User: A loop glutamate stands out on this target, an AsnC family protein from Palleronia, because both chains of an antibody Fv reach it. What surrounds it?

Target: MMNCVFIHLRCRPGSTYRVADALALKELHSELYSTSGDWDLLMKVYIPEGQDVGRFINDNFLDIEDIERSLTTLTFKAF

Starting Fv: VH: QVQLQQSGAEVKKPGSSVKVSCKASGGTFSKSLISWVRQAPGQGLEWMGGIAPKFGTTNYAQKFQGRVTITADESTSTAYMELSSLRSEDTAVYYCAQVSYTTVEIDYWGKGTLVTVSS VL: SYVLTQPPSASGTPGQRVAISCSGSNSNIGLLGVHWYQQLPGAAPKLLIYSFIDRASGVPDRFSGSNSGTSASLAISRLQSEDEADYYCAARFYNEKPRVFGGGTKVTVL

Structure prediction before any mutation:
Amino acid sequence: MMNCVFIHLRCRPGSTYRVADALALKELHSELYSTSGDWDLLMKVYIPEGQDVGRFINDNFLDIEDIERSLTTLTFKAF
Amino acid sequence: QVQLQQSGAEVKKPGSSVKVSCKASGGTFSKSLISWVRQAPGQGLEWMGGIAPKFGTTNYAQKFQGRVTITADESTSTAYMELSSLRSEDTAVYYCAQVSYTTVEIDYWGKGTLVTVSS
Amino acid sequence: SYVLTQPPSASGTPGQRVAISCSGSNSNIGLLGVHWYQQLPGAAPKLLIYSFIDRASGVPDRFSGSNSGTSASLAISRLQSEDEADYYCAARFYNEKPRVFGGGTKVTVL
């Protein structure tokens, strides 16, 4: 069973839609949204069991230059 | 509903190039991804690459890297796929397909463009 | 590399049930599920099932999907002559190209 995580991204000013394009073309996310507030994007991702979550996210999603910060929220149960 | 109109069939010689067009209507071209998938005669489907039209961001399958170029023109809502250095094994039906940003599912397919490469 | 394996063919008579398997080459077949496409003779593929079980708009309820970990299945109940087509599964894999298609299954209605 795969674990669901939510990744908040803060993008370099003016780059949010270019970052969204680069993420979408990877075709690895479950869902992707732009958001208001302190973060620019919210991405839902399923992580295969047995993976190092931090390394997996860095290797697959955070190789995009204009991503300045990220925050990963782990989940434990879906209701 | 989005409709994807592709250019007509082409016959090409080995070593030449082909450029297939894909015009989108009935939707928001700049808010979707356009992917290209081919199908050789009697074979299965093979993903080639895609484009995010608004900024022209592309991603190509490694097999086609260096031979394929995918572009988009927002003013005409048209994507293009150009394949160079054609070989006989490039004979196929070439499909464009619309992919949603939110879930990255393929929503709609064009009717396909037959490209025949013969000497 | 990741491979999706389907039987090359399946057949049935009108009214019967036909099932098509789709197996991944590793333990995680499709992170976002397995999608099924129908390709009628001479036509472009059409989405039937997404995310293992969800029917696309306008698809009859005699088409159903299921999954069991490393595999997925498409079932066609009450088989009809218009169901004669090629059927493809597709999935996405991490560290691979965004889309992998199965080799296809030709369904023949006898």
């Amino acid at each position: 069973m795969m674990n669901c995580v939510f990744i908040h991204l803060r993008c370099r000013p003016g780059s949010t839609y270019r970052v969204a394009d680069a993420l979408a073309l990877k075709e690895l996310h479950s869902e992707l949204y732009s958001t208001s507030g302190d973060w620019d994007l919210l991405m839902k991702v399923y992580i295969p069991e047995g993976q190092d979550v931090g390394r997996f996210i860095n290797d697959n999603f955070l190789d995009i230059e204009d991503i300045e910060r990220s925050l990963t929220t782990l989940t434990f149960k879906a209701f | 509903q989005v409709q994807l109109q592709q250019s007509g069939a082409e016959v090409k010689k080995p070593g030449s190039s082909v450029k297939v067009s894909c015009k989108a209507s009935g939707g928001t071209f700049s808010k979707s991804l356009i992917s290209w998938v081919r199908q050789a005669p009697g074979q299965g489907l093979e993903w080639m690459g895609g484009i995010a039209p608004k900024f022209g961001t592309t991603n190509y399958a490694q097999k086609f890297q260096g031979r394929v170029t995918i572009t988009a023109d927002e003013s005409t809502s048209t994507a293009y796929m150009e394949l160079s250095s054609l070989r006989s094994e490039d004979t196929a039906v070439y499909y464009c397909a619309q992919v949603s940003y939110t879930t990255v599912e393929i929503d709609y397919w064009g009717k396909g463009t037959l490209v025949t490469v013969s000497s | 590399s990741y491979v999706l394996t389907q039987p090359p063919s399946a057949s049935g008579t009108p009214g019967q049930r036909v099932a098509i398997s789709c197996s991944g080459s590793n333990s995680n077949i499709g992170l976002l599920g397995v999608h099924w496409y129908q390709q009628l003779p001479g036509a472009a593929p059409k989405l039937l099932i997404y995310s293992f079980i969800d029917r696309a708009s306008g698809v009859p309820d005699r088409f159903s999907g299921s999954n069991s970990g490393t595999s997925a299945s498409l079932a066609i109940s009450r088989l009809q002559s218009e169901d004669e087509a090629d059927y493809y599964c597709a999935a996405r894999f991490y560290n691979e190209k965004p889309r992998v298609f199965g080799g296809g299954t030709k369904v023949t209605v006898l």

Advisor: That is E27, which pairs with VL R99. VH covers the preceding helix, around D21, A24 and L25, while VL reaches L28, P48 and F56. Numbering is sequential along each chain, and residues without VH or VL are the target's. All structures and binding effects here are computed, not measured. Each round mutates the best design so far, the incumbent.

User: Does VH Y101D with VL Y94R impair binding?

Advisor: Yes, predicted binding is impaired, and the starting design stays. VH Y101 hydrogen-bonds to D21, and VL Y94 lies against L28, P48, F56 and F61. The variant has no reliable pose, but an aspartate beside D21 and an arginine on a hydrophobic patch both look unfavorable.

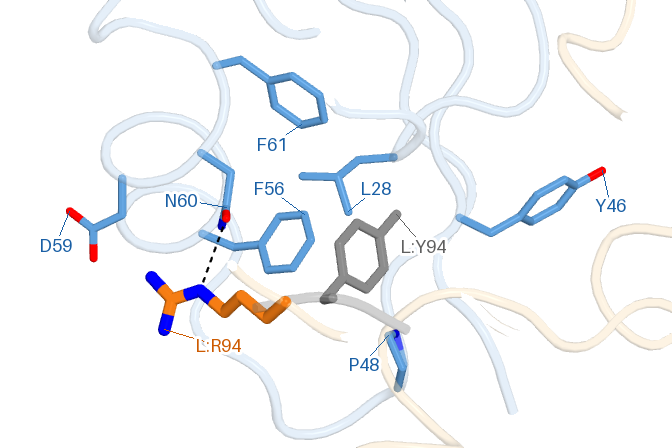
VL Y94R near target L28, P48 and F56, with the old side chain gray, the new orange and target residues blue. In every panel, a dashed line is a polar contact in that particular model; only those that persist from model to model count as bonds in the text.

User: Does VH T57R/V99Q/T102S with VL D54E bind less well than the incumbent?

Advisor: No, it is predicted to bind far better and becomes the incumbent. The pose shifts. VH R57 trades threonine's contact with L25 for a salt bridge to D21. VL E54 reaches K44 and Y46, where the shorter aspartate had no steady partner. VH S102 keeps the backbone bond to L32 but loses H29 and Y33, while VH Q99 still only grazes E27. The new charge pairs plausibly help, though neither is isolated.

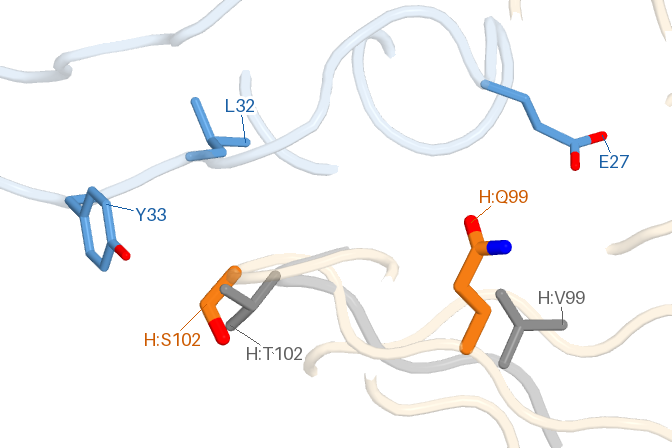
VH T102S/V99Q with target E27, L32 and Y33.

User: Would VH L33N/Y101K/S102A with VL R92Y hurt how the Fv sticks?

Advisor: Yes, it is predicted to hurt badly, leaving no dependable pose. VH L33 and VH Y101 normally cover L25 and A24, and VL R92 bonds to K26's backbone. Polar replacements probably suit that nonpolar helix face poorly.

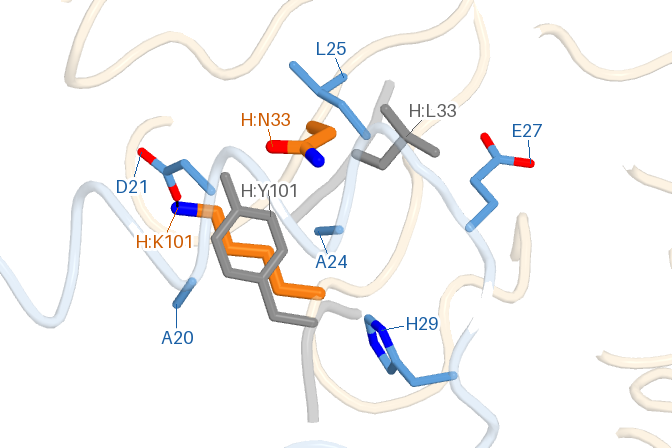
VH Y101K/L33N with target D21, A24, L25 and E27.

User: What does VH P53E/S102A with VL F52S/Y94I do to affinity?

Advisor: It sharply reduces predicted affinity. VH A102 retains the L32 backbone bond, and VH E53 finds no partner. The likelier cost is two lost rings: VL F52 against M2 and Y46, and VL Y94 against F56, with its hydrogen bond to D59.

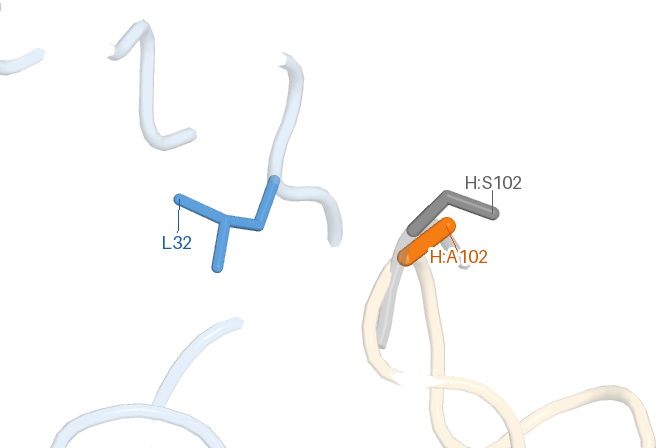
VH S102A beside target L32.

User: Is binding worse or better with VH V104T and VL E54Q?

Advisor: Much worse, in the prediction. The pose moves, and VH T104 keeps H29 but loses valine's backbone bond to S30. Uncharged VL Q54 gives up both K44 and Y46. Either loss could matter.

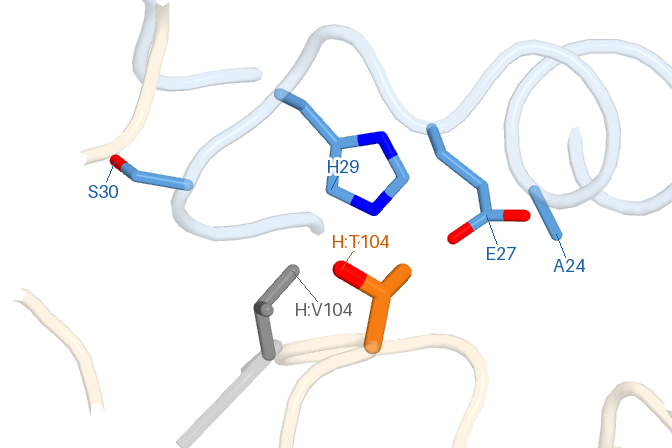
VH V104T near target H29 and S30.

User: Does VH T103L with VL E54D impair binding?

Advisor: Yes, predicted binding is severely impaired, with no credible pose. Aspartate keeps the charge at VL 54 but may be too short to reach K44. VH T103 only brushes S30 and E31, though a bulkier leucine might crowd them.

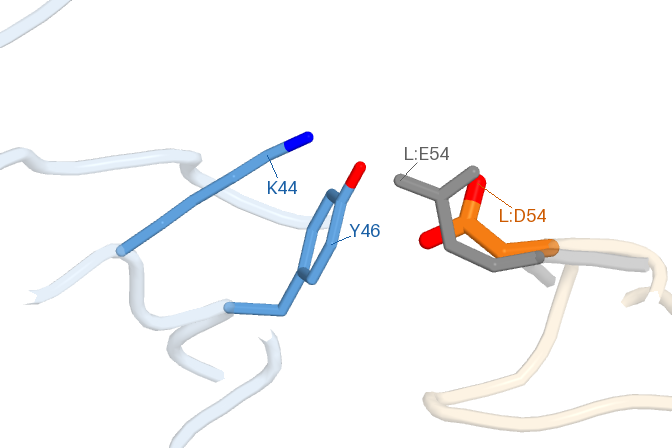
VL E54D, laid onto the earlier pose, with target K44 and Y46.

User: Does VH P53R/T58M with VL F52W/R99K bind less well?

Advisor: No, it is expected to bind about as well, so the incumbent stays. Both VH positions remain peripheral. VL W52 keeps M2 and exchanges Y46 for P48, while VL K99 retains the E27 salt bridge without arginine's backbone bond. Preserving a ring and a positive charge seems enough here.

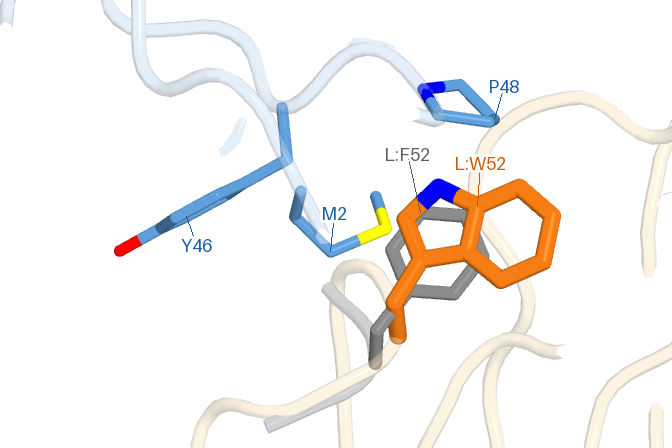
VL F52W with target M2, Y46 and P48.

User: Would VH V104F with VL I29N hurt?

Advisor: No, it should help, according to the model, and both mutations carry forward. VH F104 rests against E27 and H29, giving up valine's S30 contacts, while VH T103 picks up S30's backbone. VL N29 makes a backbone bond to Q51 that isoleucine lacked. The larger ring may fill this spot better, but the credit is shared.

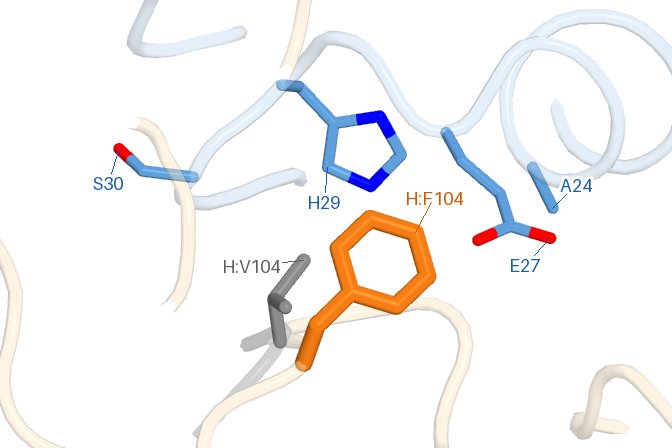
VH V104F near target E27, H29 and S30.

User: What does VH S102E with VL E54D/E96P/R99L do to affinity?

Advisor: It greatly reduces predicted affinity. VL L99 cannot pair with E27, and VL D54 bonds to S30 and Y46 but misses K44. VH E102 keeps only one of serine's two bonds to L32. Losing two salt bridges probably outweighs any relief from removing VL E96's charge near D63.

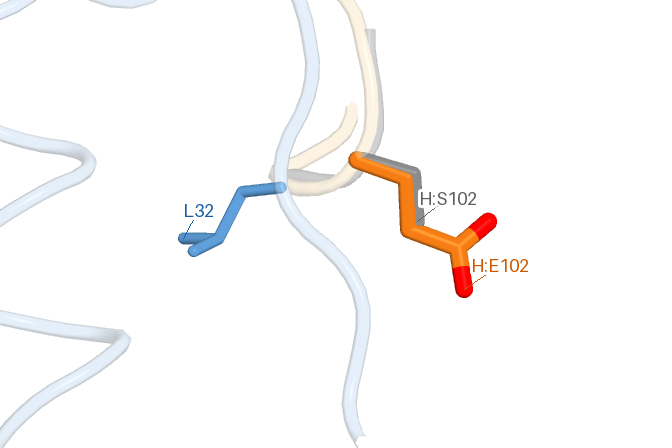
VH S102E beside target L32.

User: Is binding worse or better with VH Y101H/S102P and VL L32I/R99K?

Advisor: Worse, as modelled. VH H101 touches only A24, whereas tyrosine also spans A20 and D21. VH P102 has no backbone NH to donate, and the hydrogen bonds to L32 disappear. The VL mutations look milder, keeping F56 and the E27 salt bridge.

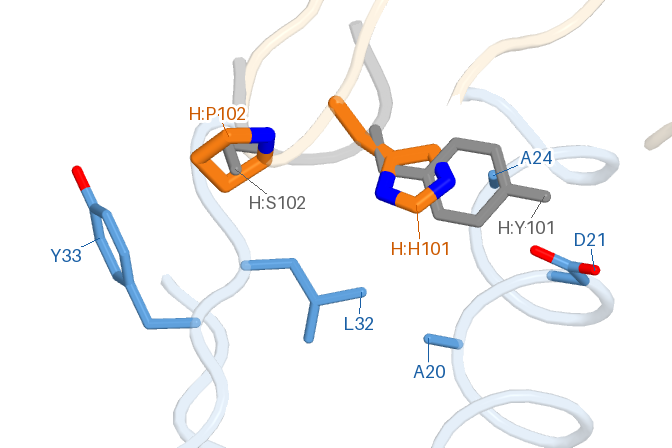
VH Y101H/S102P with target D21, A24 and L32.

User: Does VL N29S/E96D impair binding?

Advisor: No, it improves predicted binding and becomes the incumbent. Neither new residue has a steady contact, and the Q51 bond is lost here. However, the shorter VL D96 no longer sits close to the like-charged D63, and VL N95 gains bonds to K26 and D59's backbone. The benefit may be indirect.

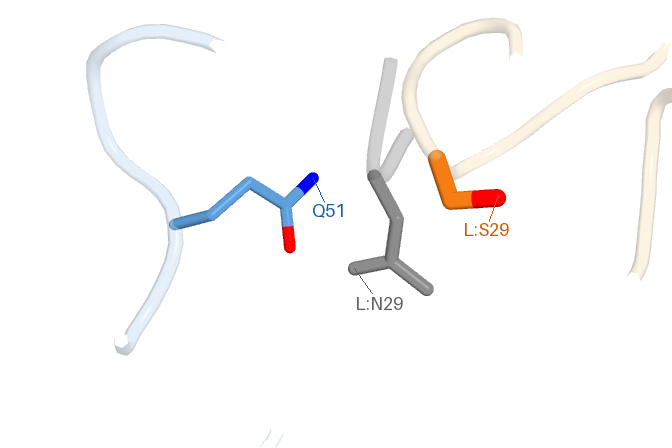
VL N29S near target Q51.

User: Does VH L33V/T58R/F104Y with VL F52Y bind less well?

Advisor: Yes, it is predicted to bind far less well. VH Y104 leaves E27 and H29 for L25 and K26, perhaps because its hydroxyl needs a partner. The smaller VH V33 loses L25, VL Y52 loses M2 and P48, and VH R58 finds nothing to hold.

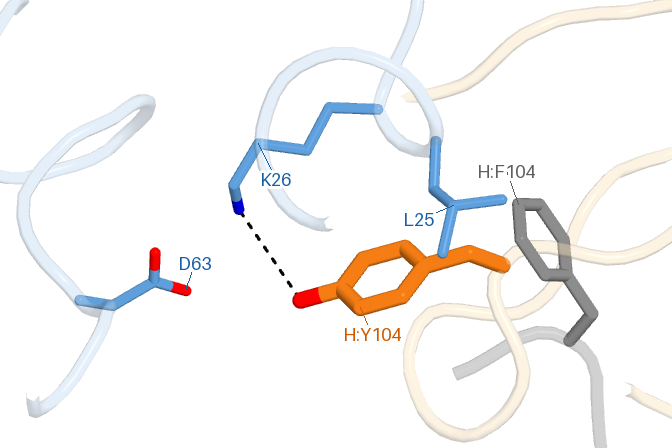
VH F104Y with target L25 and K26, the old binder laid onto the new pose.

User: Would VH K31R/I106A/D107S with VL S51V hurt?

Advisor: No, it is predicted to help, and this is the new incumbent. VL V51 nestles against L28, H29 and S30, where serine met only S30. None of the new VH residues holds the target, and VH R31 drops lysine's Y17 contact. Valine's added packing is the visible candidate, though indirect VH effects remain possible.

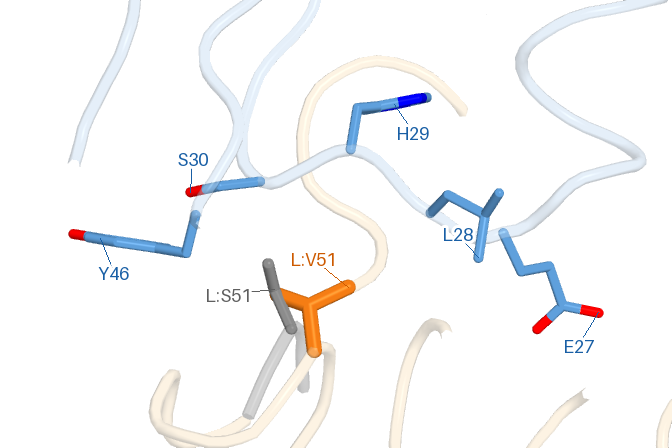
VL S51V with target L28, H29 and S30.

User: What does VH G50Y/Y101K/F104Q with VL N95L do to affinity?

Advisor: It cuts predicted affinity heavily, and no trustworthy pose emerges. Two rings that cover A24 are removed, and leucine cannot reproduce VL N95's side-chain bonds to K26 and D63. Tyrosine at VH 50 may also crowd L25.

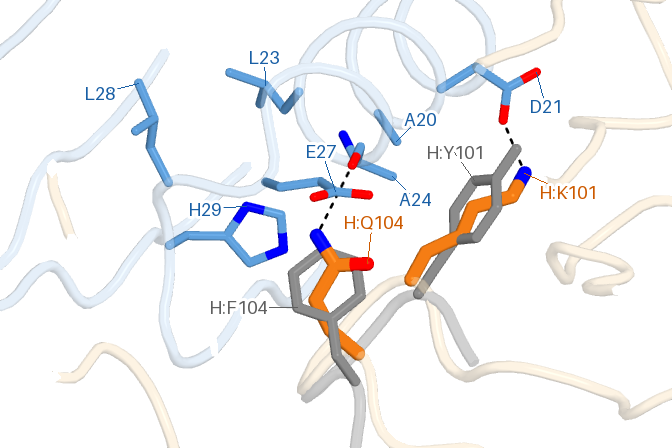
VH Y101K/F104Q near target D21, A24, E27 and H29.

User: Is binding worse or better with VH Q99V/S102T and VL S29I/V51S?

Advisor: Predicted binding is worse. These all restore starting residues, and the pose shifts. VH T102 loses the L32 bonds, VL S51 loses L28 through S30, and VL I29 lacks the Q51 bond that serine makes in the incumbent. VH 99 stays marginal. This supports the earlier gains as a group.

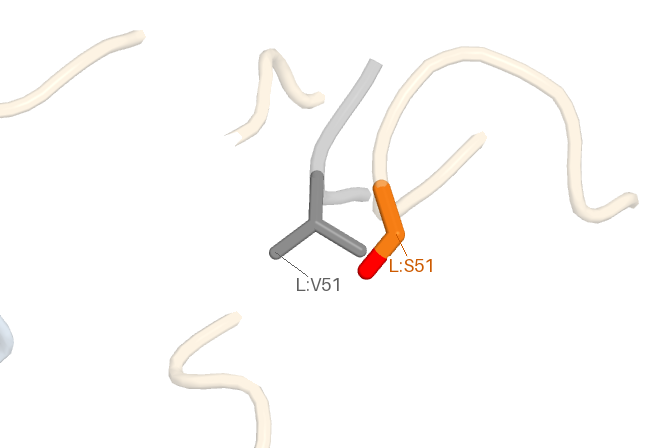
VL V51S, the old binder laid onto the new pose, with no target residue near enough to draw.

User: Does VH A52S/R57A/Y101F with VL R99N impair binding?

Advisor: Yes, the prediction is weaker binding. VH F101 keeps tyrosine's packing but lacks the hydroxyl for D21, although VH S52 adds its own bond there. VH A57 loses A22 and most contact with L25. VL N99 bonds to E27 but loses K26's backbone. The shortened arginines may matter as much as the hydroxyl.

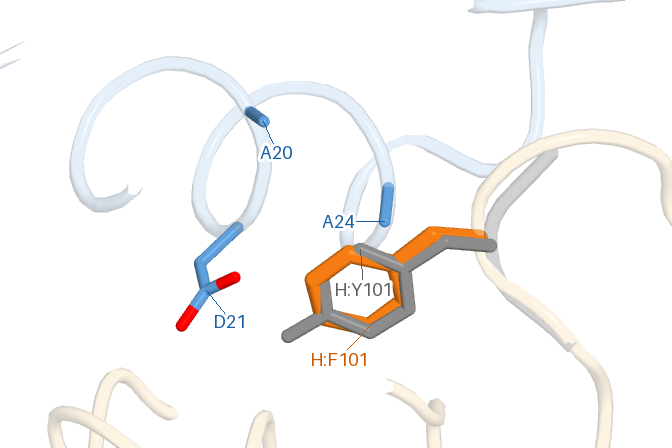
VH Y101F with target A20, D21 and A24.

User: Does VL H35N/R92E bind less well?

Advisor: Yes, far less well by prediction, with no convincing pose. VL H35 hydrogen-bonds to E27, and VL R92 to K26's backbone. Asparagine may fall short, while glutamate cannot donate that bond and brings negative charge near E27.

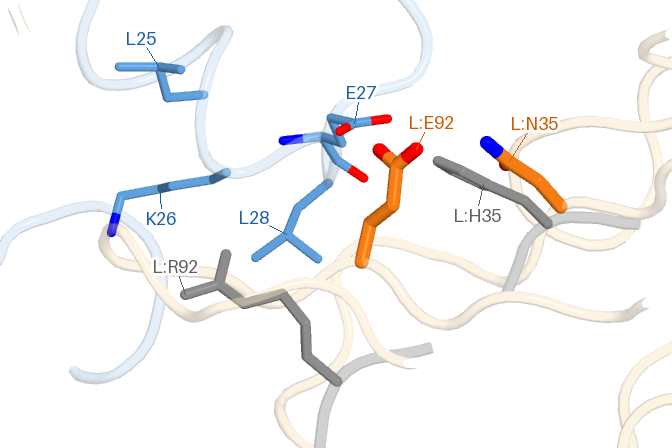
VL R92E/H35N, laid onto the earlier pose, near target K26 and E27.

User: Would VH F55L with VL F52L/I53D/R99L hurt?

Advisor: Yes, it is predicted to hurt considerably. The pose shifts, with VH L55 leaving Y17 and R18 for D21 and L25. VL L52 loses M2, VL D53 loses Y46, and VL L99 lets go of K26 and E27. With so many contacts disturbed, no single cause stands out.

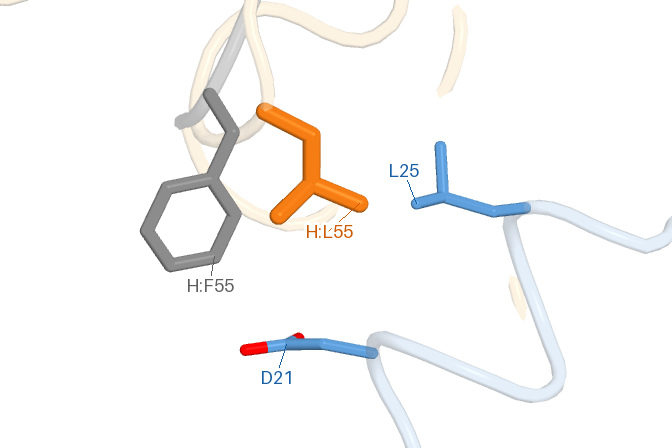
VH F55L with target D21 and L25, the old binder laid onto the new pose.

User: Which design comes out best overall?

Advisor: The one carrying VH K31R/T57R/V99Q/T102S/V104F/I106A/D107S and VL I29S/S51V/D54E/E96D. It is predicted to bind far better than the start, with a confidently modelled interface.

Final Fv: VH: QVQLQQSGAEVKKPGSSVKVSCKASGGTFSRSLISWVRQAPGQGLEWMGGIAPKFGRTNYAQKFQGRVTITADESTSTAYMELSSLRSEDTAVYYCAQQSYSTFEASYWGKGTLVTVSS VL: SYVLTQPPSASGTPGQRVAISCSGSNSNSGLLGVHWYQQLPGAAPKLLIYVFIERASGVPDRFSGSNSGTSASLAISRLQSEDEADYYCAARFYNDKPRVFGGGTKVTVL

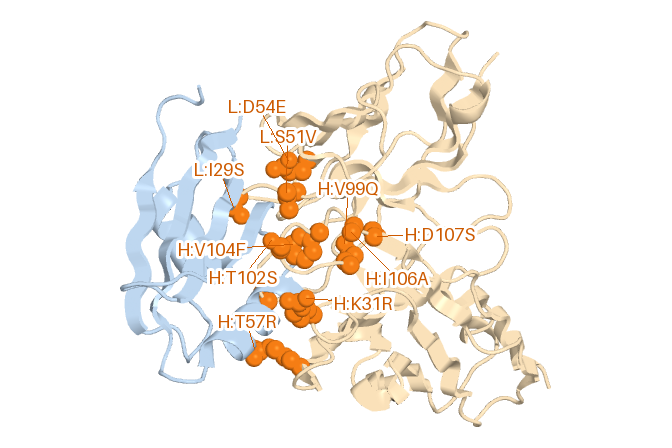
The final complex, target pale blue and binder pale orange, with side chains that differ from the start as orange spheres.

User: What does this target want from a binder?

Advisor: The predictions favor nonpolar and aromatic cover along its helix: VH L33 on L25, VH F55 on Y17 and R18, and VH Y101 across A20 and A24, bonding to D21. Around K26 and E27 they favor hydrogen-bond donors, several positively charged: VL H35, VL R92, VL N95 and VL R99, where lysine also appears tolerable.

They also favor VH F104 and VL V51 against H29, a small VH S102 pairing with L32's backbone, and a ring at VL 52 on M2. Glutamate is preferred at VL 54 beside Y46, although its K44 salt bridge and VH R57's bridge to D21 are absent from the final model.

The predictions argue against charged replacements for VH Y101, proline at VH 102, polar groups at VH 104, and removing the positive charges at VL 92 and VL 99. Because mutations always come in groups, each single-position preference remains an inference.